# A minibinder against a DUF5655 domain-containing protein

Target, a DUF5655 domain-containing protein: MADIKPEPGSEEAIRAYKTILSQVIDQRPSGMRQRLADALGKHRSFVTQISSPSYSIPIPSKHLPAIFSVCHFSQAERDQFLAAYHQAHPGKISVAAGARKTRHVSLIVPDFGDDKQNAALDRAINEFIQKVTSITGKSG

Starting binder: QYYLNLNIDYGVELKYIAIQINQPSPNIYTETYEFDMPVRYADELKRLAEEHAETLKEIFDADVSLEMYEGPDKDGKYASIIVKIEVDLSKNNQ

Backbone model:
Amino acid sequence: MADIKPEPGSEEAIRAYKTILSQVIDQRPSGMRQRLADALGKHRSFVTQISSPSYSIPIPSKHLPAIFSVCHFSQAERDQFLAAYHQAHPGKISVAAGARKTRHVSLIVPDFGDDKQNAALDRAINEFIQKVTSITGKSG
Amino acid sequence: QYYLNLNIDYGVELKYIAIQINQPSPNIYTETYEFDMPVRYADELKRLAEEHAETLKEIFDADVSLEMYEGPDKDGKYASIIVKIEVDLSKNNQ
């Protein structure tokens, strides 16, 4: 039973890009984790969780630009990290609010070969997102 | 390959969303969402995520797990909220 290899894109892929981040931080002057926490507006514990391979919580993609800038990633380091990041998160999209408050996006999702099931999944995801956006739109 | 189209209406308080929906193995379907929103909505988001997970359980007739992580900003007003849903399809693939 020990001869079955782990599936690519598993928690091992998340550990891989976190290992890259941890190695980059460790090659920088002391205090880098605190400087990153300050730049992200987060407590130091958040940086510990995103930079430690032992935590399975993915790094939110919104933080990548600041991580690269604050930790002084070289182009080679950015390329290495992003290759691992995309392996862990294939098909991930991220969208910031712009001047227009509505965005149309398309995602590549699994096809389960059953039109009814695919349509039910489409509706479920659409309804979930619309409900979430509705609570933030009502907060006035 | 299949394209899902979404129309996202951010309102004034959802600053950012990220979405990943995939099948990393034949037996595992996943949805991961990141929201940058006021922390006061975390409880309602949790309720909506639980409702969505229950809908996925019905759609797939399968076991579903839900994990959420909340990372509040230092001032406590906004949070990075991650919703991770995993559907175990192992019995469906018999």

All structures and outcomes here are computed rather than measured, with each effect judged by comparing predicted interfaces.

## The first strand and its surroundings

Round 1 puts histidine in place of Asn7 and glutamine in place of Glu34 in the starting binder, our first template (the best design so far). Asn7 only grazes the target, while Glu34 touches target Pro60, hydrogen-bonds to Ser61 and forms a salt bridge with Lys92. The pair seems to leave predicted affinity intact, so the template stays. His7 rests on target Thr102 and His104, perhaps offsetting the contacts Gln34 gives up.

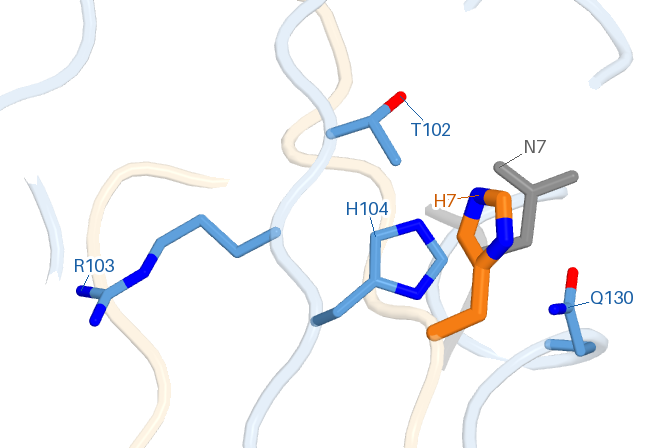
Histidine in place of Asn7 near target Thr102 and His104, with the old side chain gray, the new one orange and target residues blue. These views use one predicted model apiece and draw its polar contacts as dashes; the text counts only contacts that most of the models share.

Round 2 tries arginine in place of Leu4 and alanine in place of Gly11. Leu4 pairs its backbone with target Leu107 and touches Val109, Asp122 and Ile125; Gly11 makes little contact. This variant is predicted to be affinity-enhancing and becomes the template. Arg4 forms a salt bridge with target Asp122 and pairs with Val109, so the strand's register, its alignment with the target strand, slips by two residues. Ala11 stays peripheral, but neither replacement can be credited alone.

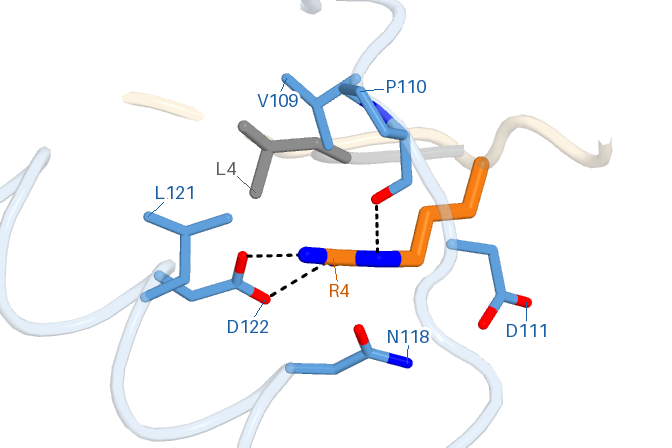
Arginine in place of Leu4 near target Val109 and Asp122, with the old binder laid onto the new pose.

Round 3 brings glutamate in place of Asn7, which now hydrogen-bonds to target Ser106, and glycine in place of the lightly engaged Ala11. Swap these in and the modelled binder ends up binding just like the template. Glu7 meets target Thr102 and His104, and binder Tyr2 returns to target Val109, suggesting that Arg4 alone does not fix the register.

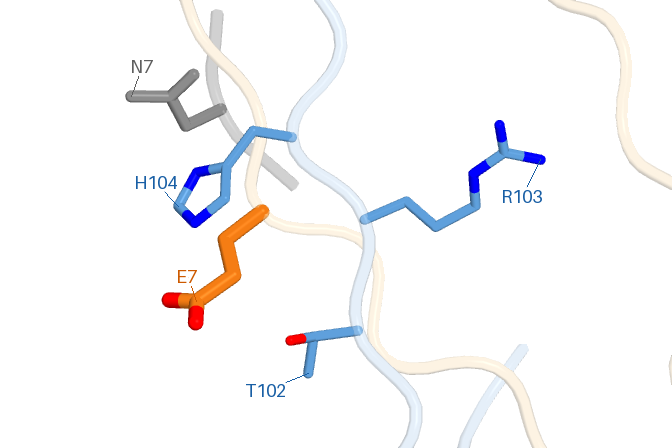
Glutamate in place of Asn7, overlaid near target Thr102, Arg103 and His104.

## The helix and the paired strands

Round 4 sets glutamate in place of Leu48 and glutamine in place of Glu51 on the binder's helix. Leu48 lies against target Phe128, Lys131, Val132 and Ile135, and Glu51 forms a salt bridge with that lysine. With both, the binder may well bind just as before, by prediction. Gln51 disengages while Glu48 keeps target Phe128 and Lys131, where its negative charge may compensate.

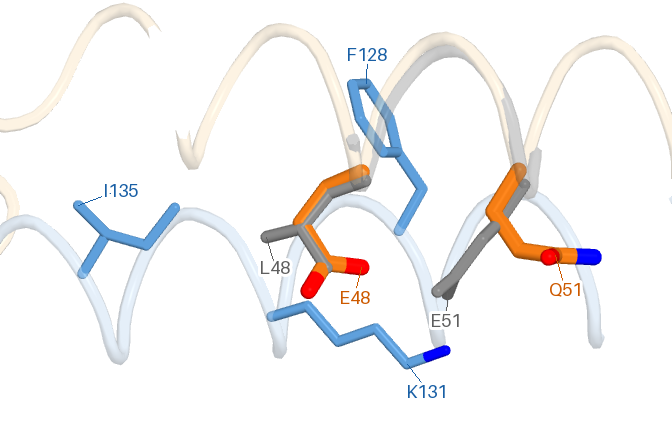
Glutamate in place of Leu48 and glutamine in place of Glu51, overlaid near target Phe128, Lys131 and Ile135.

Round 5 tests asparagine in place of Gln20, a second-strand residue with no lasting target contact in this template. Asn20 in the binder: predicted to be on par with the template. It finds no steady partner either, which probably explains the tie.

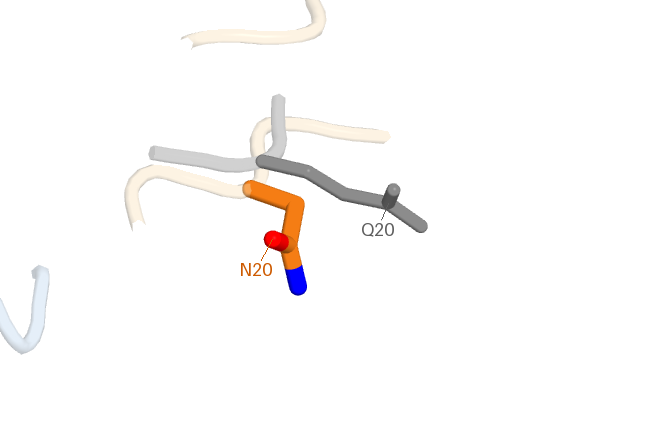
Asparagine in place of Gln20, with no target residue close enough to draw.

Round 6 combines leucine in place of Tyr2 with valine in place of Ile59. Their backbones hydrogen-bond to target Asp111 and Gln117 respectively, and Ile59, on the helix, also touches target Ala120. The replacements seem to preserve computed affinity. All these contacts survive and Val59 adds target Leu121, so smaller hydrophobic side chains apparently suffice.

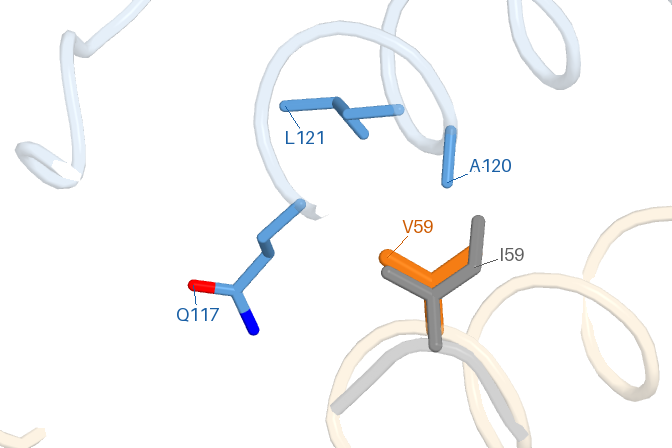
Valine in place of Ile59, overlaid near target Gln117, Ala120 and Leu121.

Round 7 puts leucine in place of Arg4 and methionine in place of Leu6, whose backbones pair with target Val109 and Leu107 respectively. The variant is classed as affinity-preserving in the predictions. The starting register returns, with Leu4 opposite target Leu107 and Met6 opposite Val105. Leu4 takes over the patch at target Val109 and Ile125, so the two arrangements may be roughly equivalent here.

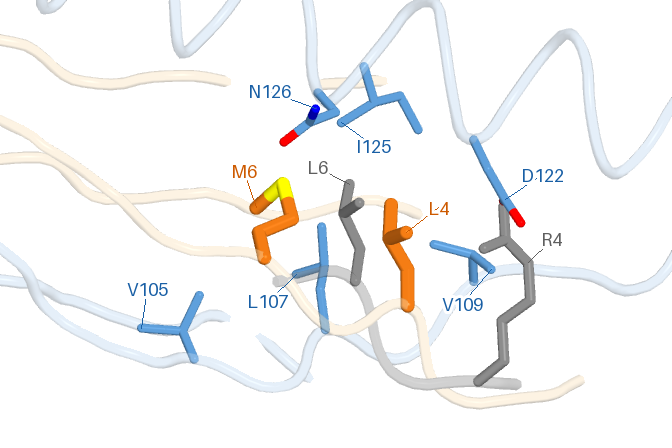
Leucine in place of Arg4 and methionine in place of Leu6, overlaid near target Val105, Leu107 and Val109.

Round 8 tries leucine in place of Tyr10, a loop residue that pairs with target Arg103 and touches Val105 and Ile129. Swap in leucine and the binder is expected to match the template. Leu10 keeps the backbone pairing and target Val105, suggesting the aromatic ring is dispensable.

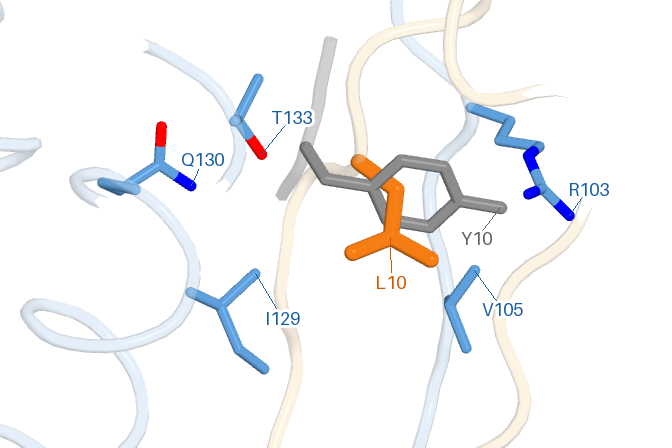
Leucine in place of Tyr10 near target Arg103, Val105 and Ile129.

Round 9 has tyrosine in place of His52, which faces target Ala124, Ile125 and Phe128 from the binder's helix. With Tyr52, the modelled binder may well hold the target just as before. It touches the same residues, so one flat ring plausibly stands in for another.

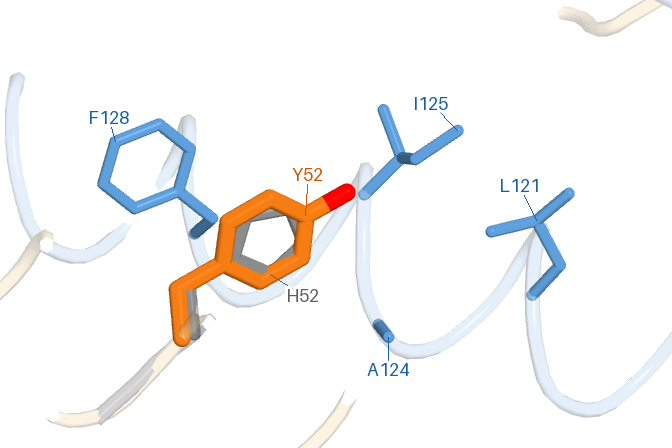
Tyrosine in place of His52, overlaid near target Ala124, Ile125 and Phe128.

## Around target Pro110 and the adjoining helix

Round 10 pairs tryptophan in place of Tyr3 with glutamate in place of Leu48. Tyr3 covers target Ile108, Val109 and Pro110, and Leu48 the patch from target Phe128 to Ile135. Both in the binder: likely level with the template in predicted affinity. Trp3 covers the same stretch, while Glu48 again loses target Val132 and Ile135, contacts that appear expendable at this position.

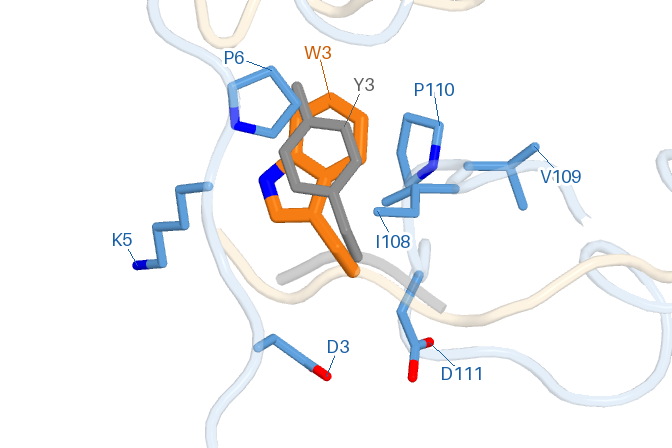
Tryptophan in place of Tyr3, overlaid near target Ile108, Val109 and Pro110.

Round 11 introduces valine in place of Leu14 and tryptophan in place of Tyr29. Leu14, in a loop, touches target Val132 and Thr133; Tyr29, on the third strand, sits among target Pro110, Phe112 and Leu121. The pair seems to diminish predicted affinity and is dropped. Val14 loses target Val132, while Trp29 keeps its neighbours. Neutral variants also lose that Val132 contact, so tryptophan's bulk may be at fault, but the contacts do not settle it.

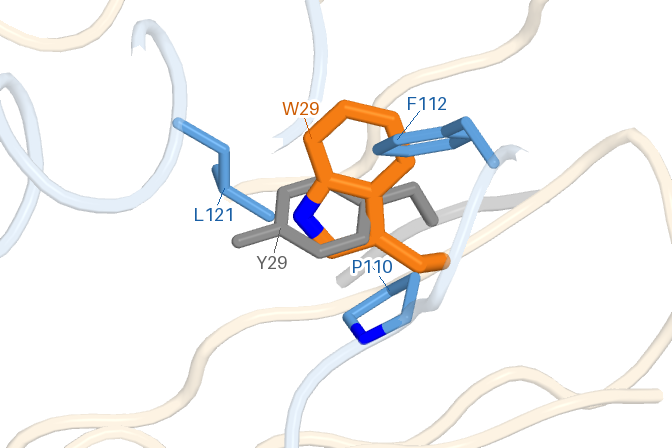
Tryptophan in place of Tyr29, overlaid near target Pro110, Phe112 and Leu121.

Round 12 uses isoleucine in place of Arg4 and phenylalanine in place of Leu6; both old residues touch target Val109 and Asp122. This variant is computed to be affinity-preserving. The starting register reappears, with Ile4 on target Leu107, Val109 and Ile125, and Phe6 reaching Val105 and Ile129. Hydrophobic packing may make up for the lost salt bridge.

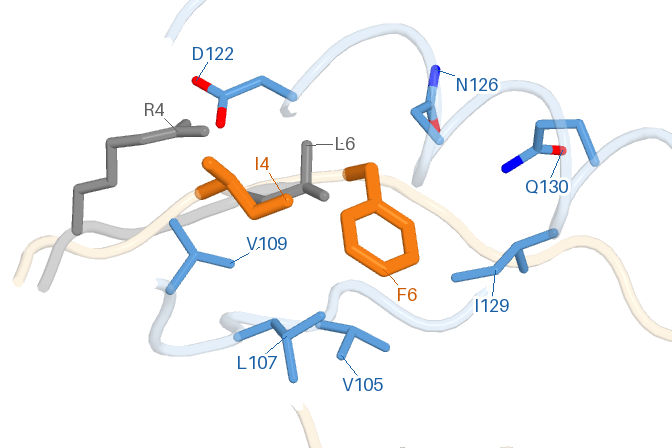
Isoleucine in place of Arg4 and phenylalanine in place of Leu6, overlaid near target Val105, Leu107, Val109 and Ile129.

Round 13 puts leucine in place of His52, the neighbour of target Ala124, Ile125 and Phe128. Swap it in and predicted binding ends up like the template's. Leu52 retains target Ala124 and Phe128, so the site apparently needs no ring.

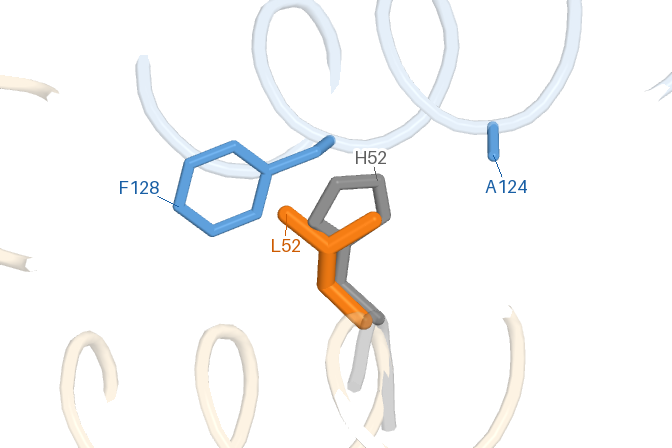
Leucine in place of His52, overlaid near target Ala124 and Phe128.

Round 14 tries valine in place of Glu31 and threonine in place of Ile59. Glu31, on the third strand, brushes target Leu121 and Ile125; Ile59 holds target Gln117 and Ala120. With these, the binder may well bind far less avidly, the prediction says, and the template stays. The pose shifts, Val31 has no steady partner, and Thr59 loses the backbone hydrogen bond and scarcely reaches target Ala120. Since similarly sized valine is tolerated at position 59, threonine's polarity is a plausible cause, though Val31 may contribute.

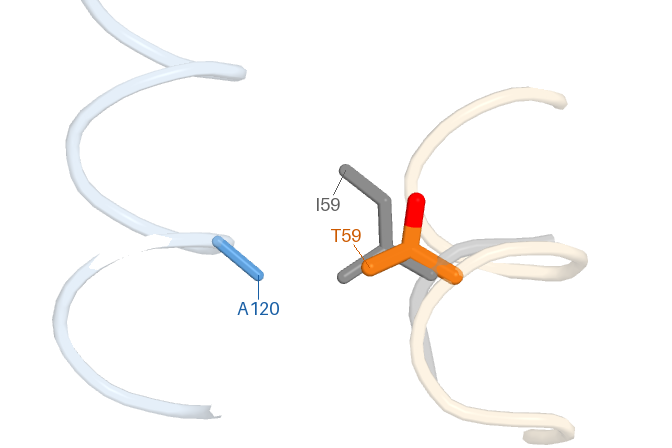
Threonine in place of Ile59, overlaid near target Ala120.

## Along the first strand into its loop

Round 15 sets glutamate in place of Asp9 and leucine in place of Tyr10. Asp9 hydrogen-bonds to target His104 and Gln130, and Tyr10 pairs with target Arg103. These two in the binder: expected to be on par with the template. Glu9 lies against target Thr102 and His104, and Leu10 preserves the backbone pairing, which probably matters more than either side chain.

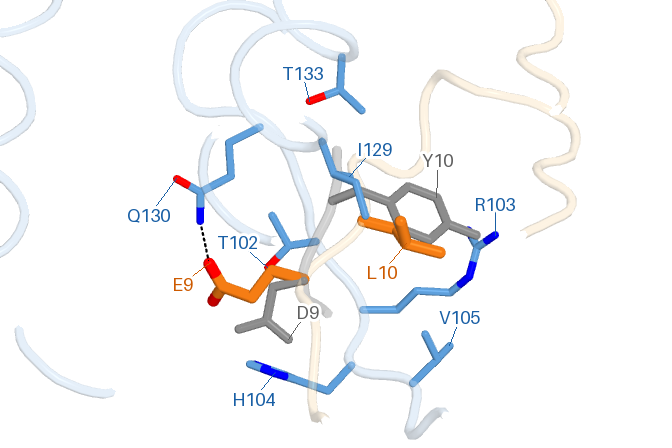
Glutamate in place of Asp9 and leucine in place of Tyr10 near target Thr102, Arg103, His104 and Val105.

Round 16 brings histidine in place of Tyr2, paired with target Asp111, and phenylalanine in place of Asn5, which skims target Ser106 to Ile108. The replacements seem to leave modelled affinity unchanged. His2 keeps the backbone bond and Phe5 leans on target Ile108, apparently too small an addition to matter.

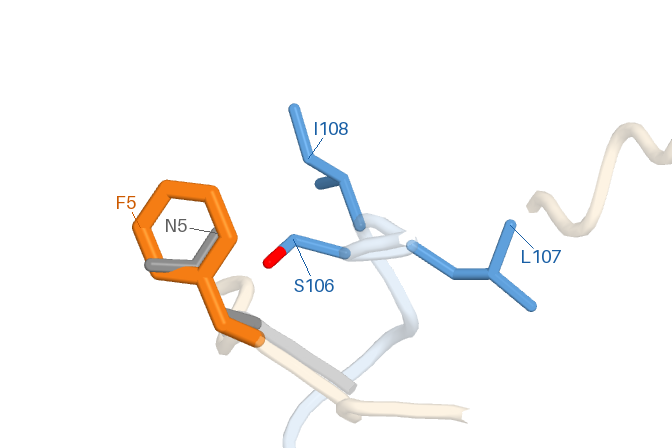
Phenylalanine in place of Asn5 near target Ser106, Leu107 and Ile108.

Round 17 tests glutamine in place of Ala11, which grazes target Lys101, Thr102 and Thr133. The variant is predicted to preserve affinity. Gln11 also makes only glancing contact, so its longer polar side chain presumably adds little.

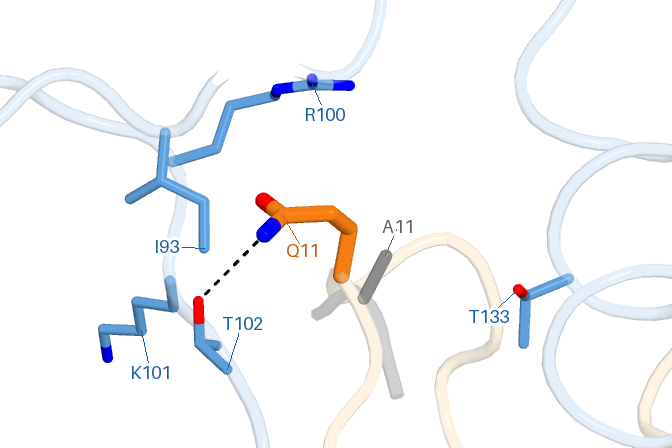
Glutamine in place of Ala11 near target Arg100, Lys101, Thr102 and Thr133.

## Across the binder's sheet

Round 18, still on the template from round 2, puts asparagine in place of Gln20 and aspartate in place of Ser80, on the fifth strand. Neither old residue has a steady target partner. Swap both in and the design ends up a stronger predicted binder, becoming the template. Asp80 forms a salt bridge with target Lys42, hydrogen-bonds to His63 and touches Phe46. Asn20 hydrogen-bonds to target His89 and the Pro90 backbone. Because Asn20 alone is neutral in round 5, the gain probably comes from Asp80 meeting a positively charged patch, alone or in concert with Asn20.

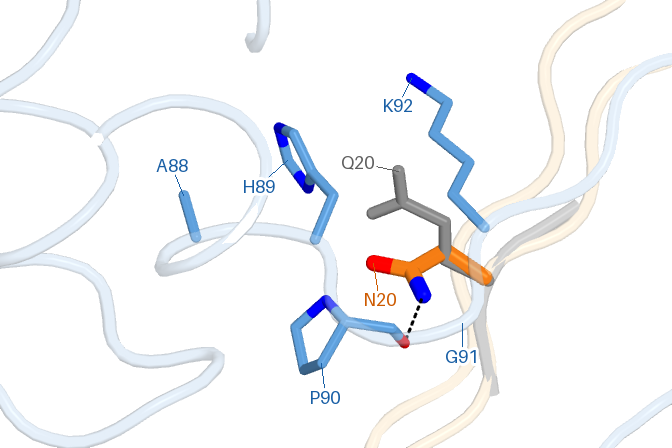
Asparagine in place of Gln20, overlaid near target His89, Pro90 and Lys92.

Round 19 tries leucine in place of Arg4, which pairs with target Val109 and forms the salt bridge with Asp122. With Leu4, the modelled binder may well bind more avidly, and it becomes the template. The strand resumes its starting register, with Leu4 paired to target Leu107 and nestled against Val109, Asp122 and Ile125. This largely hydrophobic site plausibly suits leucine. Yet Leu4 shows no advantage in rounds 2 and 7, where other residues also differ, so the preference may depend on context.

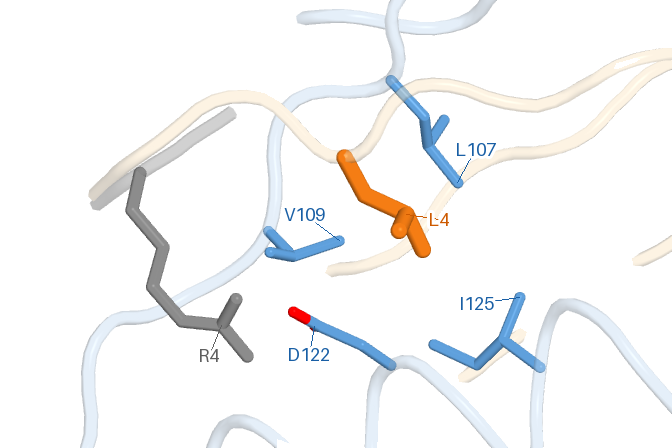
Leucine in place of Arg4, overlaid near target Leu107, Val109, Asp122 and Ile125.

## The whole interface

The best design overall is that of round 19: QYYLNLNIDYAVELKYIAININQPSPNIYTETYEFDMPVRYADELKRLAEEHAETLKEIFDADVSLEMYEGPDKDGKYADIIVKIEVDLSKNNQ

It differs from the start by alanine in place of Gly11, asparagine in place of Gln20 and aspartate in place of Ser80. Its predicted binding is far better than the start's, and its interface is modelled with confidence.

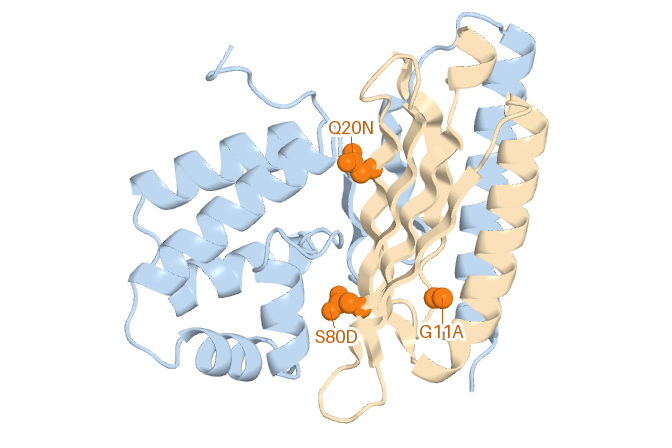
The final complex, with the target pale blue, the binder pale orange and side chains that differ from the start as orange spheres.

The predictions favor a binder whose first two strands pair backbone to backbone with target Lys101 to Val109 and Ile93 to Ala97. Many first-strand side chains can vary, but the best design has hydrophobic Leu4 and Leu6 against target Val109, Ile125 and Val105. They also favor an acidic residue at binder position 80, facing target Lys42, Lys62 and His63, together with a short amide at position 20 beside target His89.

Against the target's helix, binder position 52 accepts a ring or leucine, position 48 tolerates glutamate, and position 59 appears best kept hydrophobic. The combinations to avoid, by these predictions, are binder Val14 with Trp29 and especially Val31 with Thr59.